The target is acyl carrier protein from Campylobacterales.

Target sequence: MNYDEFENKLKSISLSKKDFSEMVKMSYTGVTNWRQTNSIPGWVNSWLINYEKAKVLDEISKSIKPFIR

Starting antibody Fv, numbered sequentially along each chain: VH: EVQLVESGGGVVQPGRSLRLSCAASGFTSRFYQSHWVRQAPGKGLEWVAVIFSFVNLSYYADSVKGRFTISRDNSKSTLYLQMNNLRAEDTAVYYCARVVYYYDSSGGFYERGFEYWGQGTLVTVSS VL: QSVLTQPPSVSAAPGQKVTISCSGSSSNIGYAGVSWYQQLPGTAPKLLIYDDNKRASGIPDRFSGSKSGTSATLGITGLQTGDEADYYCGTVDYSLKTHVFGGGTKLTVL

Structure prediction before any mutation:
Amino acid sequence: MNYDEFENKLKSISLSKKDFSEMVKMSYTGVTNWRQTNSIPGWVNSWLINYEKAKVLDEISKSIKPFIR
Amino acid sequence: EVQLVESGGGVVQPGRSLRLSCAASGFTSRFYQSHWVRQAPGKGLEWVAVIFSFVNLSYYADSVKGRFTISRDNSKSTLYLQMNNLRAEDTAVYYCARVVYYYDSSGGFYERGFEYWGQGTLVTVSS
Amino acid sequence: QSVLTQPPSVSAAPGQKVTISCSGSSSNIGYAGVSWYQQLPGTAPKLLIYDDNKRASGIPDRFSGSKSGTSATLGITGLQTGDEADYYCGTVDYSLKTHVFGGGTKLTVL
């Protein structure tokens, strides 16, 4: 994935670059420097996909739950 | 800038139908719940319906169940409320509202209530 | 009648403090986070407080929220004439399977 795809993916799941950096134990500057290199580590896309799947489960188990028992 | 704009309100006779629309702009997240909330003249807020983001499930207040249908067209960023068999007690300003999903740095999920509201559209059901 | 009970009105002078109560049950306030909304005359509601005690973006710290058991409270200090509005509590009720609101409280600043 390129840097624009990375930023678009973060926005689509309501995740800031600051929050992402803290979750993956990187400095904020380390993440923002990917813009200059346009070289996103290979694990990032997979991590974002699985993070999104986990958050869909959050919707079902927490937001929808009161409506279904 | 995020914005919700309702349209489609008007004066109709009992038993007739209306379709309300809510156009959304400036939102980048796909993780949200969309709601309709109404307010009869001089009265309080009444929740009407919800549609969820990923799971295409909808729920309704008992007062409108079977008569109203919430739906969305994600390609147009538009939420709808189809109101059938309208009654005098359905007279209200109808607001669209959103609950946006947030995640803290620990991955904790939270919501902020009805954070975004449109300005409302008036529906009057009168003989 | 509203599922959540609020006083119909409260009043105080500019600069003073008021509290607005919201009484519910174990299936709503005792279950889920409480939100508070301000509705200025002729406008849409605006979120003040979410998750019992957290301020929404841009809301000054003179607005506060709390919950004890099945009751919630909105506190407003340093009252201003611009605070004259209707105030609603809201939450989810798992027994009714709906969102519920209080009947609203009209705040008058005298």

All structures and outcomes described here are computed predictions, and none has been checked by experiment.

The first mutant combines heavy-chain p.Ser29Phe, p.Ser53Leu and p.Tyr103Phe, and is predicted to bind far worse than the starting design. Originally, heavy-chain Ser29 hydrogen-bonds to target Ser14, the backbone of heavy-chain Ser53 bonds to target Glu59, and heavy-chain Tyr103 rests against target Tyr51 and Lys55. The mutant cannot be placed reliably on the target. Bulky replacements for the serines may crowd these polar sites, but no single mutation can be blamed. The starting design remains the running best.

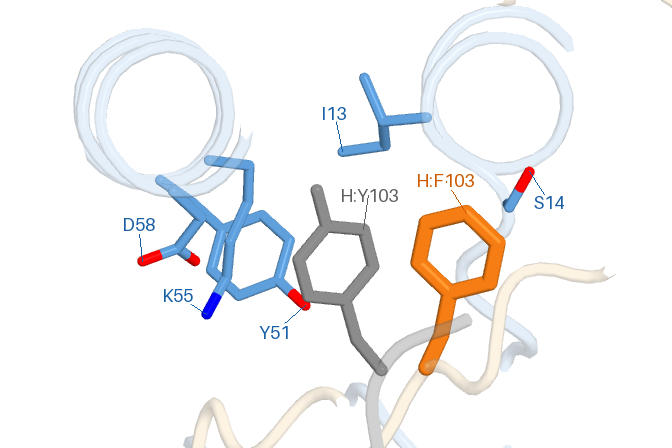
Heavy-chain p.Tyr103Phe laid onto the earlier pose near target Tyr51 and Lys55, with the old side chain gray, the new one orange and target residues blue. Only one of the repeated predictions is pictured each time, with dashes for its possible hydrogen bonds; the text counts only contacts that most of the models share.

Heavy-chain p.Tyr59Phe with light-chain p.Lys97Ser and p.Thr98Ser gives a mutant predicted to bind better. Without its hydroxyl, heavy-chain residue 59 in CDR-H2 keeps contact with target Ile64 and Phe67 and also reaches Ile68. In CDR-L3, light-chain Lys97 lies against target Phe67 and Arg69, whereas the serine touches Phe67 and hydrogen-bonds to its backbone. Light-chain residue 98 only grazes target Phe67 in either form. Removing a positive charge beside an arginine may help, although the mutations are not separated. All three enter the running best.

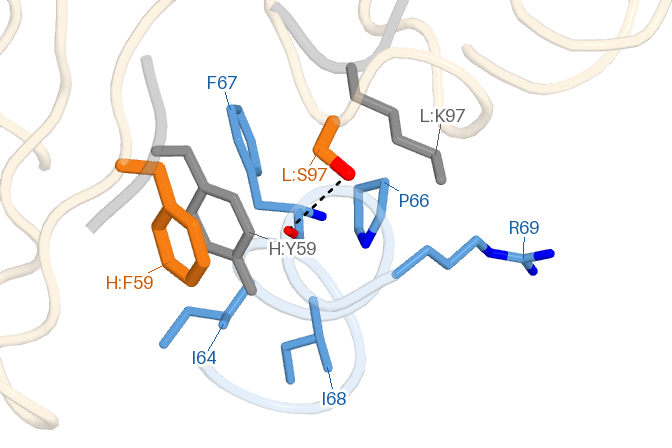
Light-chain p.Lys97Ser and heavy-chain p.Tyr59Phe beside target Ile64, Phe67, Ile68 and Arg69.

With heavy-chain p.Phe59Tyr and light-chain p.His99Tyr, predicted binding is about the same. The restored heavy-chain tyrosine keeps target Phe67 but loses Ile64 and Ile68, while light-chain residue 99 stays at the fringe of target Phe67. This suggests that losing the hydroxyl does not by itself explain the preceding gain. Neither mutation is kept.

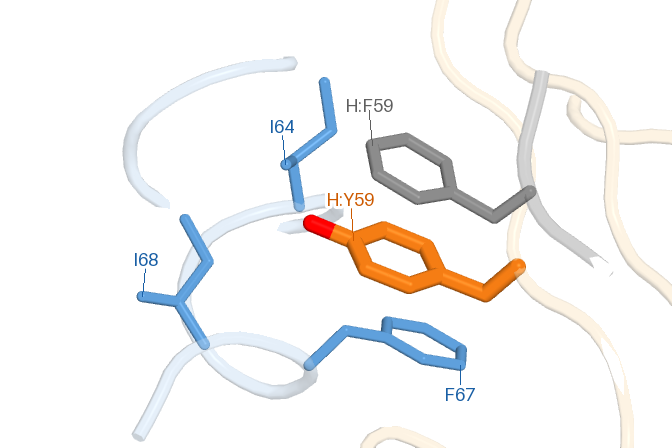
Heavy-chain p.Phe59Tyr beside target Ile64, Phe67 and Ile68.

The single mutant heavy-chain p.Phe52Leu is predicted to bind far worse. In the running best, this CDR-H2 ring spans target Glu59, Ser63, Ile64 and Phe67, along successive turns of a helix. With leucine, no dependable model of the complex emerges. The smaller, branched side chain probably cannot cover the same surface, and the phenylalanine stays.

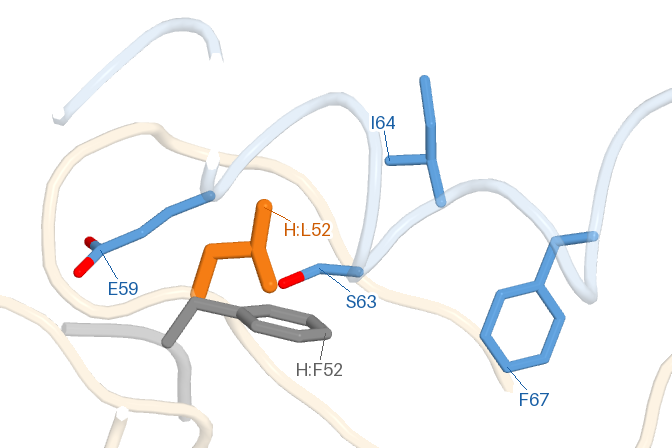
Heavy-chain p.Phe52Leu with target Glu59, Ser63, Ile64 and Phe67.

Heavy-chain p.Ser29Gly leaves predicted binding essentially unchanged. The serine, in CDR-H1, hydrogen-bonds to Ser14 in a target loop, which glycine merely brushes. The bond appears to be worth little, perhaps because water can satisfy the same hydroxyls. The running best keeps its serine.

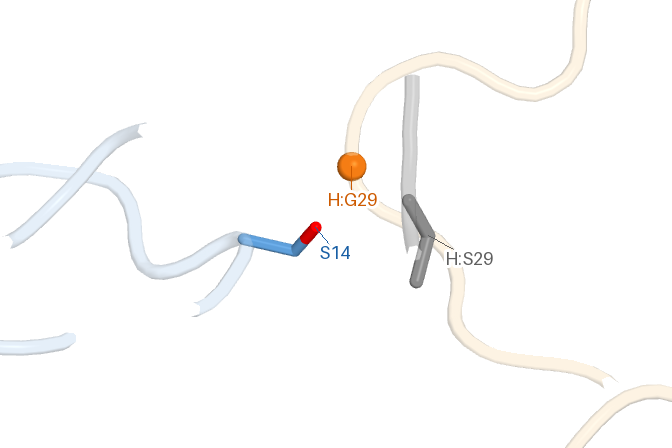
Heavy-chain p.Ser29Gly next to target Ser14.

A mutant carrying heavy-chain p.Tyr101Asp and p.Tyr103Met with light-chain p.Tyr31Ile is predicted to bind much worse and is set aside. Beforehand, heavy-chain Tyr101 both leans on and hydrogen-bonds to target Glu59, heavy-chain Tyr103 meets target Lys55, and light-chain Tyr31 meets target Pro66. The new contacts are too uncertain to describe. An aspartate facing a glutamate could be repelled, but the loss of any of these rings might also matter.

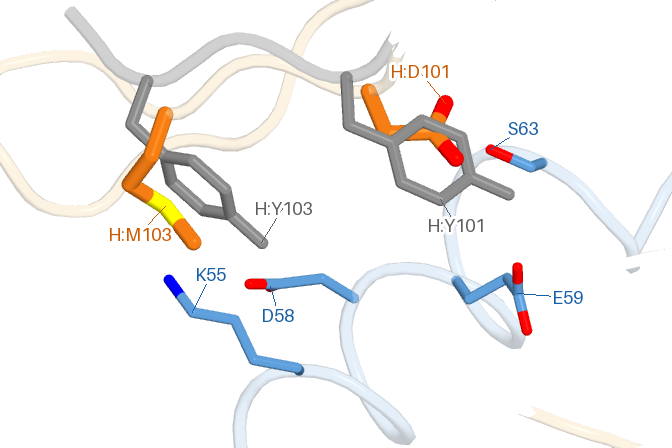
Heavy-chain p.Tyr103Met and p.Tyr101Asp laid onto the earlier pose, with target Lys55, Asp58 and Glu59.

Heavy-chain p.Phe109Lys also yields a mutant predicted to bind far worse. The CDR-H3 phenylalanine lies across target Asp58, Glu59 and Lys62, and the lysine mutant has no trustworthy placement. Nearby acids might seem to invite a positive charge, but target Lys55 and Lys62 flank them and may repel it. The mutation is dropped.

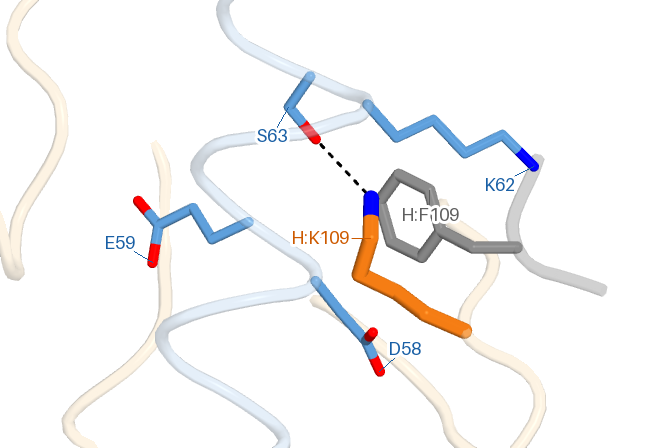
Heavy-chain p.Phe109Lys with target Asp58, Glu59 and Lys62.

With heavy-chain p.Phe54Ser, the antibody is predicted to bind far better. The CDR-H2 phenylalanine presses against target Lys55, Val56 and Glu59 and bonds to Glu59 through its backbone. Serine instead offers that carboxylate a side-chain hydrogen bond. The surroundings adjust: heavy-chain Phe31 reaches target Val56, while heavy-chain Ser53 and Val55 give up backbone bonds to target Glu59. A small hydroxyl donor plausibly suits this acidic spot better than a large nonpolar ring. This mutant becomes the running best.

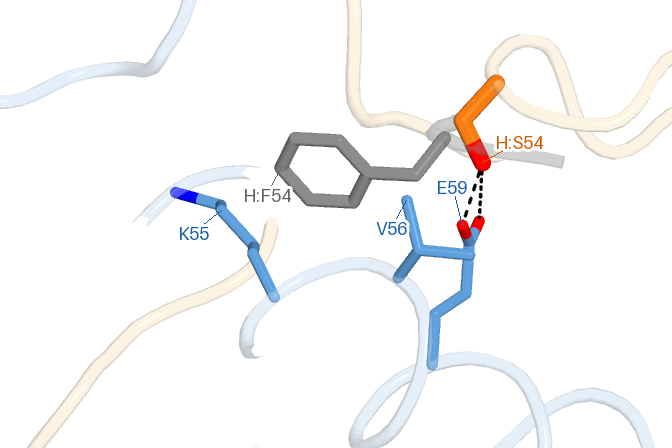
Heavy-chain p.Phe54Ser with target Lys55, Val56 and Glu59.

Adding heavy-chain p.Phe109Thr and p.Tyr110Ser produces a mutant predicted to bind better, and both mutations are carried forward. Threonine exchanges the ring's contact with target Asp58, Glu59 and Lys62 for hydrogen bonds to Lys55 and Asp58, and the backbone of heavy-chain Gly107 now bonds to target Lys55 too. A neutral hydroxyl can both donate and accept, which may suit these mixed charges where lysine does not. Heavy-chain residue 110 has no lasting target contact in either form, but it could contribute through the shape of the loop.

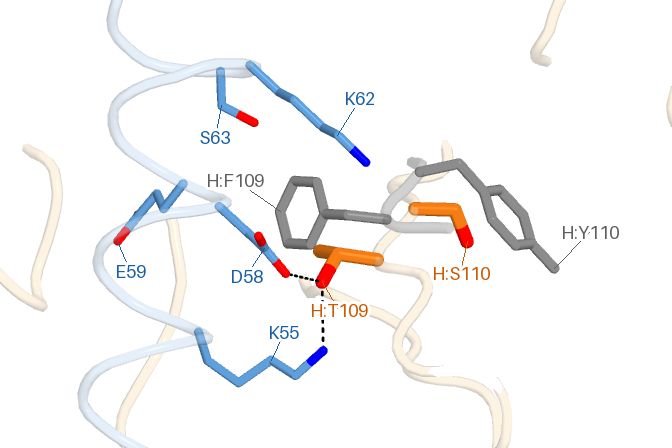
Heavy-chain p.Phe109Thr and p.Tyr110Ser near target Lys55, Asp58, Glu59 and Lys62.

Predicted binding holds level when heavy-chain p.Ser29Gly is joined by light-chain p.Tyr31Ser and p.His99Tyr. Glycine forfeits hydrogen bonds to target Ser14 and the Ser12 backbone, though heavy-chain Arg30 settles against target Ser12. Light-chain residue 31 lets go of target Pro66, and light-chain residue 99 still only skims target Phe67. The lost contacts seem dispensable, and the running best is unchanged.

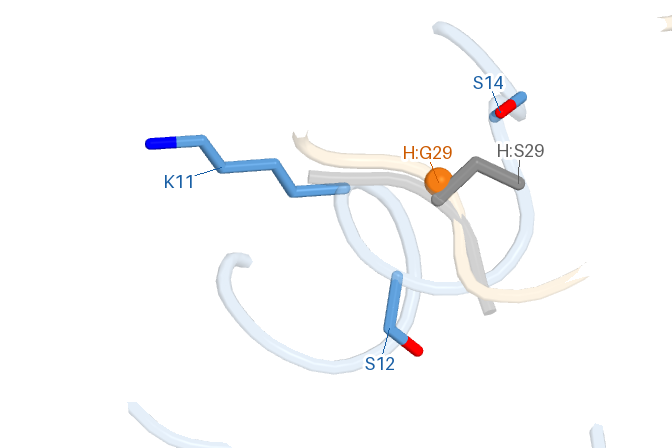
Heavy-chain p.Ser29Gly near target Lys11, Ser12 and Ser14.

Heavy-chain p.Phe52Leu, made on the present running best, is again predicted to bind far worse and is not kept. This time the contacts can be read. Leucine retains target Glu59 and Ser63 and picks up Ile60, but loses Ile64 and Phe67. Elsewhere, heavy-chain Phe59 parts from target Ile68, and heavy-chain Tyr101 loses its bond to target Glu59. New bonding from heavy-chain Ser53 to that glutamate evidently does not compensate, which suggests that the ring's reach into the hydrophobic patch matters.

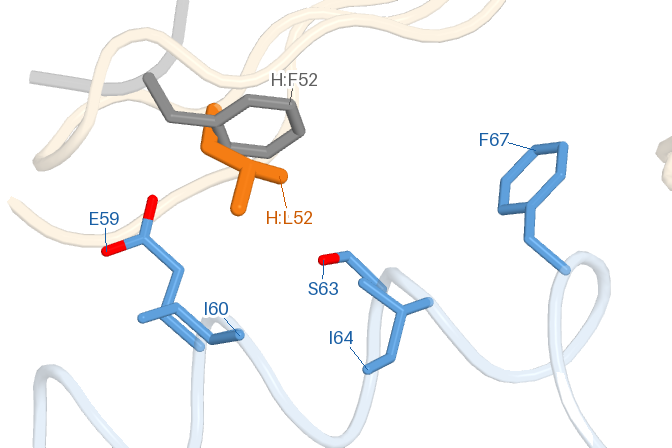
Heavy-chain p.Phe52Leu among target Glu59, Ile60, Ser63, Ile64 and Phe67.

The mutant with heavy-chain p.Val55Gln and p.Phe59Thr plus light-chain p.Ser97Val is predicted to bind much worse. In the running best, heavy-chain Val55 sits loosely by target Val56, Ile60 and Ile64, heavy-chain Phe59 covers target Ile64, Phe67 and Ile68, and light-chain Ser97 meets target Phe67 and Arg69. The mutant's own arrangement is unresolved. Polar side chains facing a hydrophobic surface are a plausible cause, though individual effects are unknown. All three mutations are discarded.

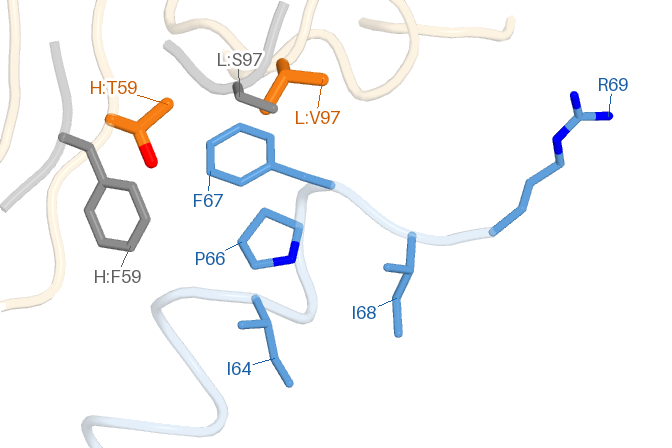
Light-chain p.Ser97Val and heavy-chain p.Phe59Thr with target Ile64, Phe67, Ile68 and Arg69.

Pairing heavy-chain p.Ser29Gly with light-chain p.His99Tyr makes no appreciable difference to predicted binding. The serine's bonds to target Ser12 and Ser14 disappear, and the tyrosine engages target Phe67 no more closely than histidine does. Neither mutation is adopted.

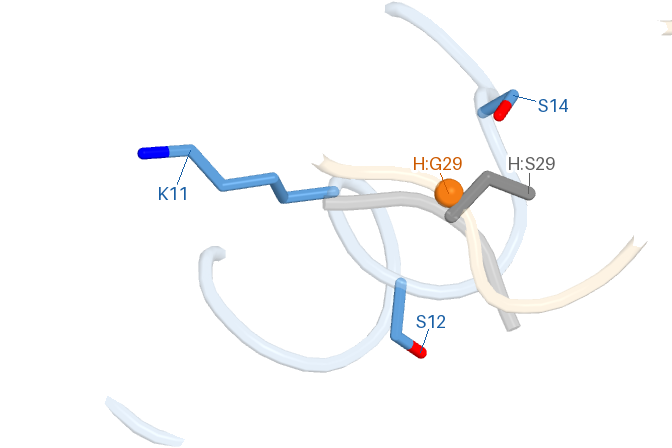
Heavy-chain p.Ser29Gly beside target Lys11, Ser12 and Ser14.

On its own, heavy-chain p.Ser29Gly is predicted to bind about as well as the running best, which stays in place. The same hydrogen bonds go, heavy-chain Phe31 loses target Ile13, and heavy-chain Arg30 and Ser105 gain contact with target Ser12 and Glu22, respectively. This part of the interface seems able to trade contacts at little cost.

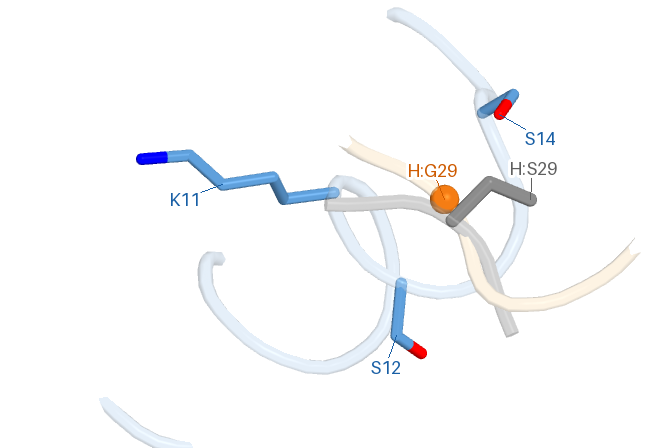
Target Lys11, Ser12 and Ser14 around heavy-chain p.Ser29Gly.

Combining heavy-chain p.Ser29Gly and p.Leu57Met with light-chain p.Tyr31Ser likewise leaves predicted binding much as it is. Methionine settles against target Ile64, which the leucine scarcely reaches, while the other mutations again give up the bonds to target Ser12 and Ser14 and the contact with Pro66. Light-chain Val92 also loses target Phe67. The added hydrophobic contact brings no evident net benefit, and nothing is carried forward.

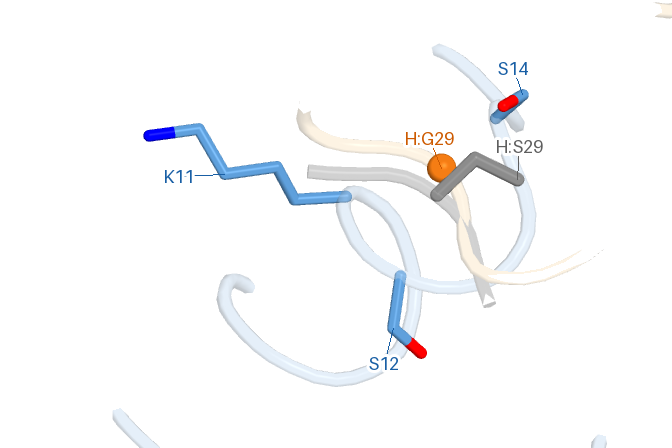
Heavy-chain p.Ser29Gly shown with target Lys11, Ser12 and Ser14.

The heavy-chain p.Phe31Gly mutant is predicted to bind far worse. This CDR-H1 ring lies against target Ile13, Glu52 and Val56, whereas glycine makes no sustained contact. Neighbouring heavy-chain Ser29 and Arg30 also lose their backbone partner, target Ser12. Removing the ring probably leaves a gap, and glycine may loosen the loop as well. The phenylalanine is retained.

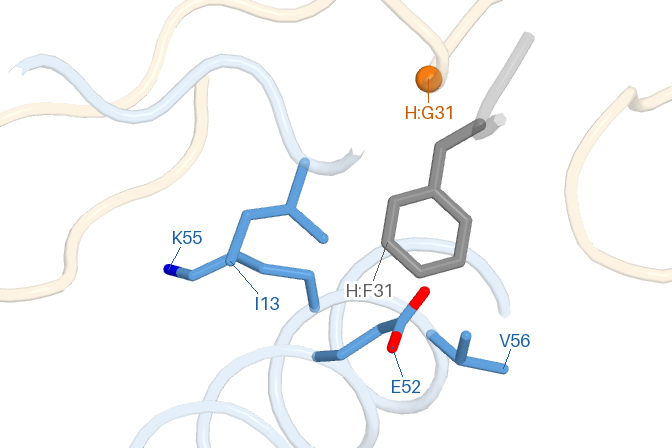
Heavy-chain p.Phe31Gly with target Ile13, Glu52 and Val56.

Heavy-chain p.Thr109Tyr with light-chain p.Tyr94Leu gives a mutant predicted to bind worse, so neither is kept. The new tyrosine lies across target Asp58, Glu59 and Lys62 and bonds to Ser63. However, threonine's bonds to target Lys55 and Asp58 are lost, as is the backbone bond from heavy-chain Gly107. Light-chain residue 94 touches target Pro66 in both forms. Loss of the polar network is a reasonable explanation, although the leucine may share responsibility.

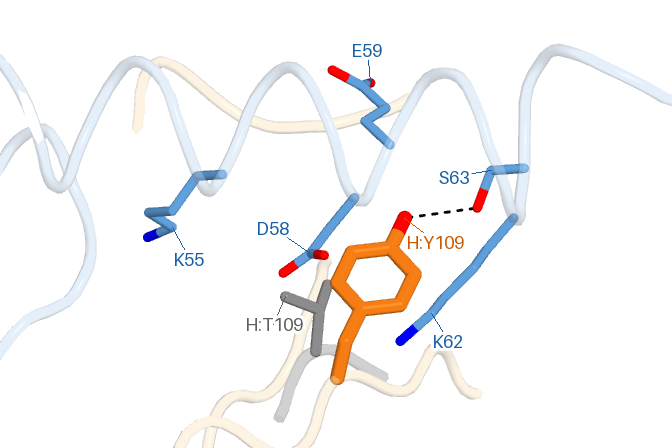
Heavy-chain p.Thr109Tyr with target Lys55, Asp58, Glu59, Lys62 and Ser63.

The best design overall carries heavy-chain p.Phe54Ser, p.Tyr59Phe, p.Phe109Thr and p.Tyr110Ser, together with light-chain p.Lys97Ser and p.Thr98Ser. It is predicted to bind far better than the starting antibody, and its interface is modelled with confidence.

Final sequence: VH: EVQLVESGGGVVQPGRSLRLSCAASGFTSRFYQSHWVRQAPGKGLEWVAVIFSSVNLSFYADSVKGRFTISRDNSKSTLYLQMNNLRAEDTAVYYCARVVYYYDSSGGTSERGFEYWGQGTLVTVSS VL: QSVLTQPPSVSAAPGQKVTISCSGSSSNIGYAGVSWYQQLPGTAPKLLIYDDNKRASGIPDRFSGSKSGTSATLGITGLQTGDEADYYCGTVDYSLSSHVFGGGTKLTVL

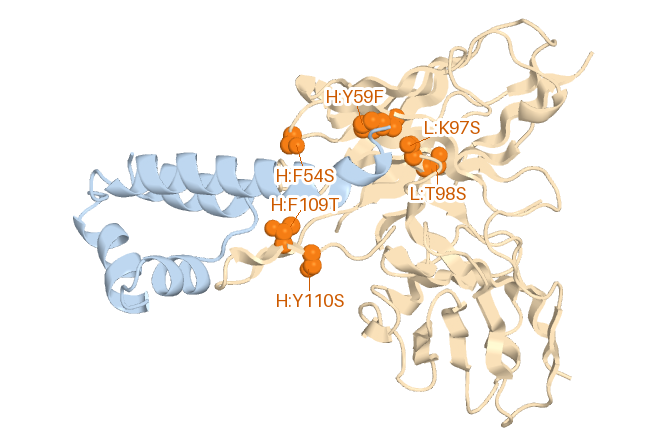
The whole final complex, with the target pale blue, the antibody pale orange and side chains that differ from the start as orange spheres.

Against this target, the predictions favor aromatic side chains over the hydrophobic patches and small, neutral hydrogen-bonding groups at selected points along the charged helix. Heavy-chain Phe52 covers target Ile64 and Phe67, supported by heavy-chain Trp47, Val50 and an aromatic residue at position 59, while heavy-chain Phe31 fills the site by target Ile13, Glu52 and Val56. The clearest gain comes from serine at heavy-chain 54, which joins heavy-chain Tyr101 in bonding to target Glu59. Threonine at heavy-chain 109, facing target Lys55 and Asp58, and serine at light-chain 97, by target Phe67 and Arg69, are also favored, though only on evidence from combined mutations.

The models tolerate glycine at heavy-chain 29 and, in the combinations tried, methionine at heavy-chain 57, serine at light-chain 31 and tyrosine at light-chain 99. They disfavor shrinking heavy-chain Phe31 or Phe52, keeping phenylalanine at heavy-chain 54, and placing lysine at heavy-chain 109. More tentatively, they argue against crowding the small heavy-chain residues 29 and 53, pointing an acid at target Glu59, or presenting polar side chains in place of the nonpolar ones around target Ile64.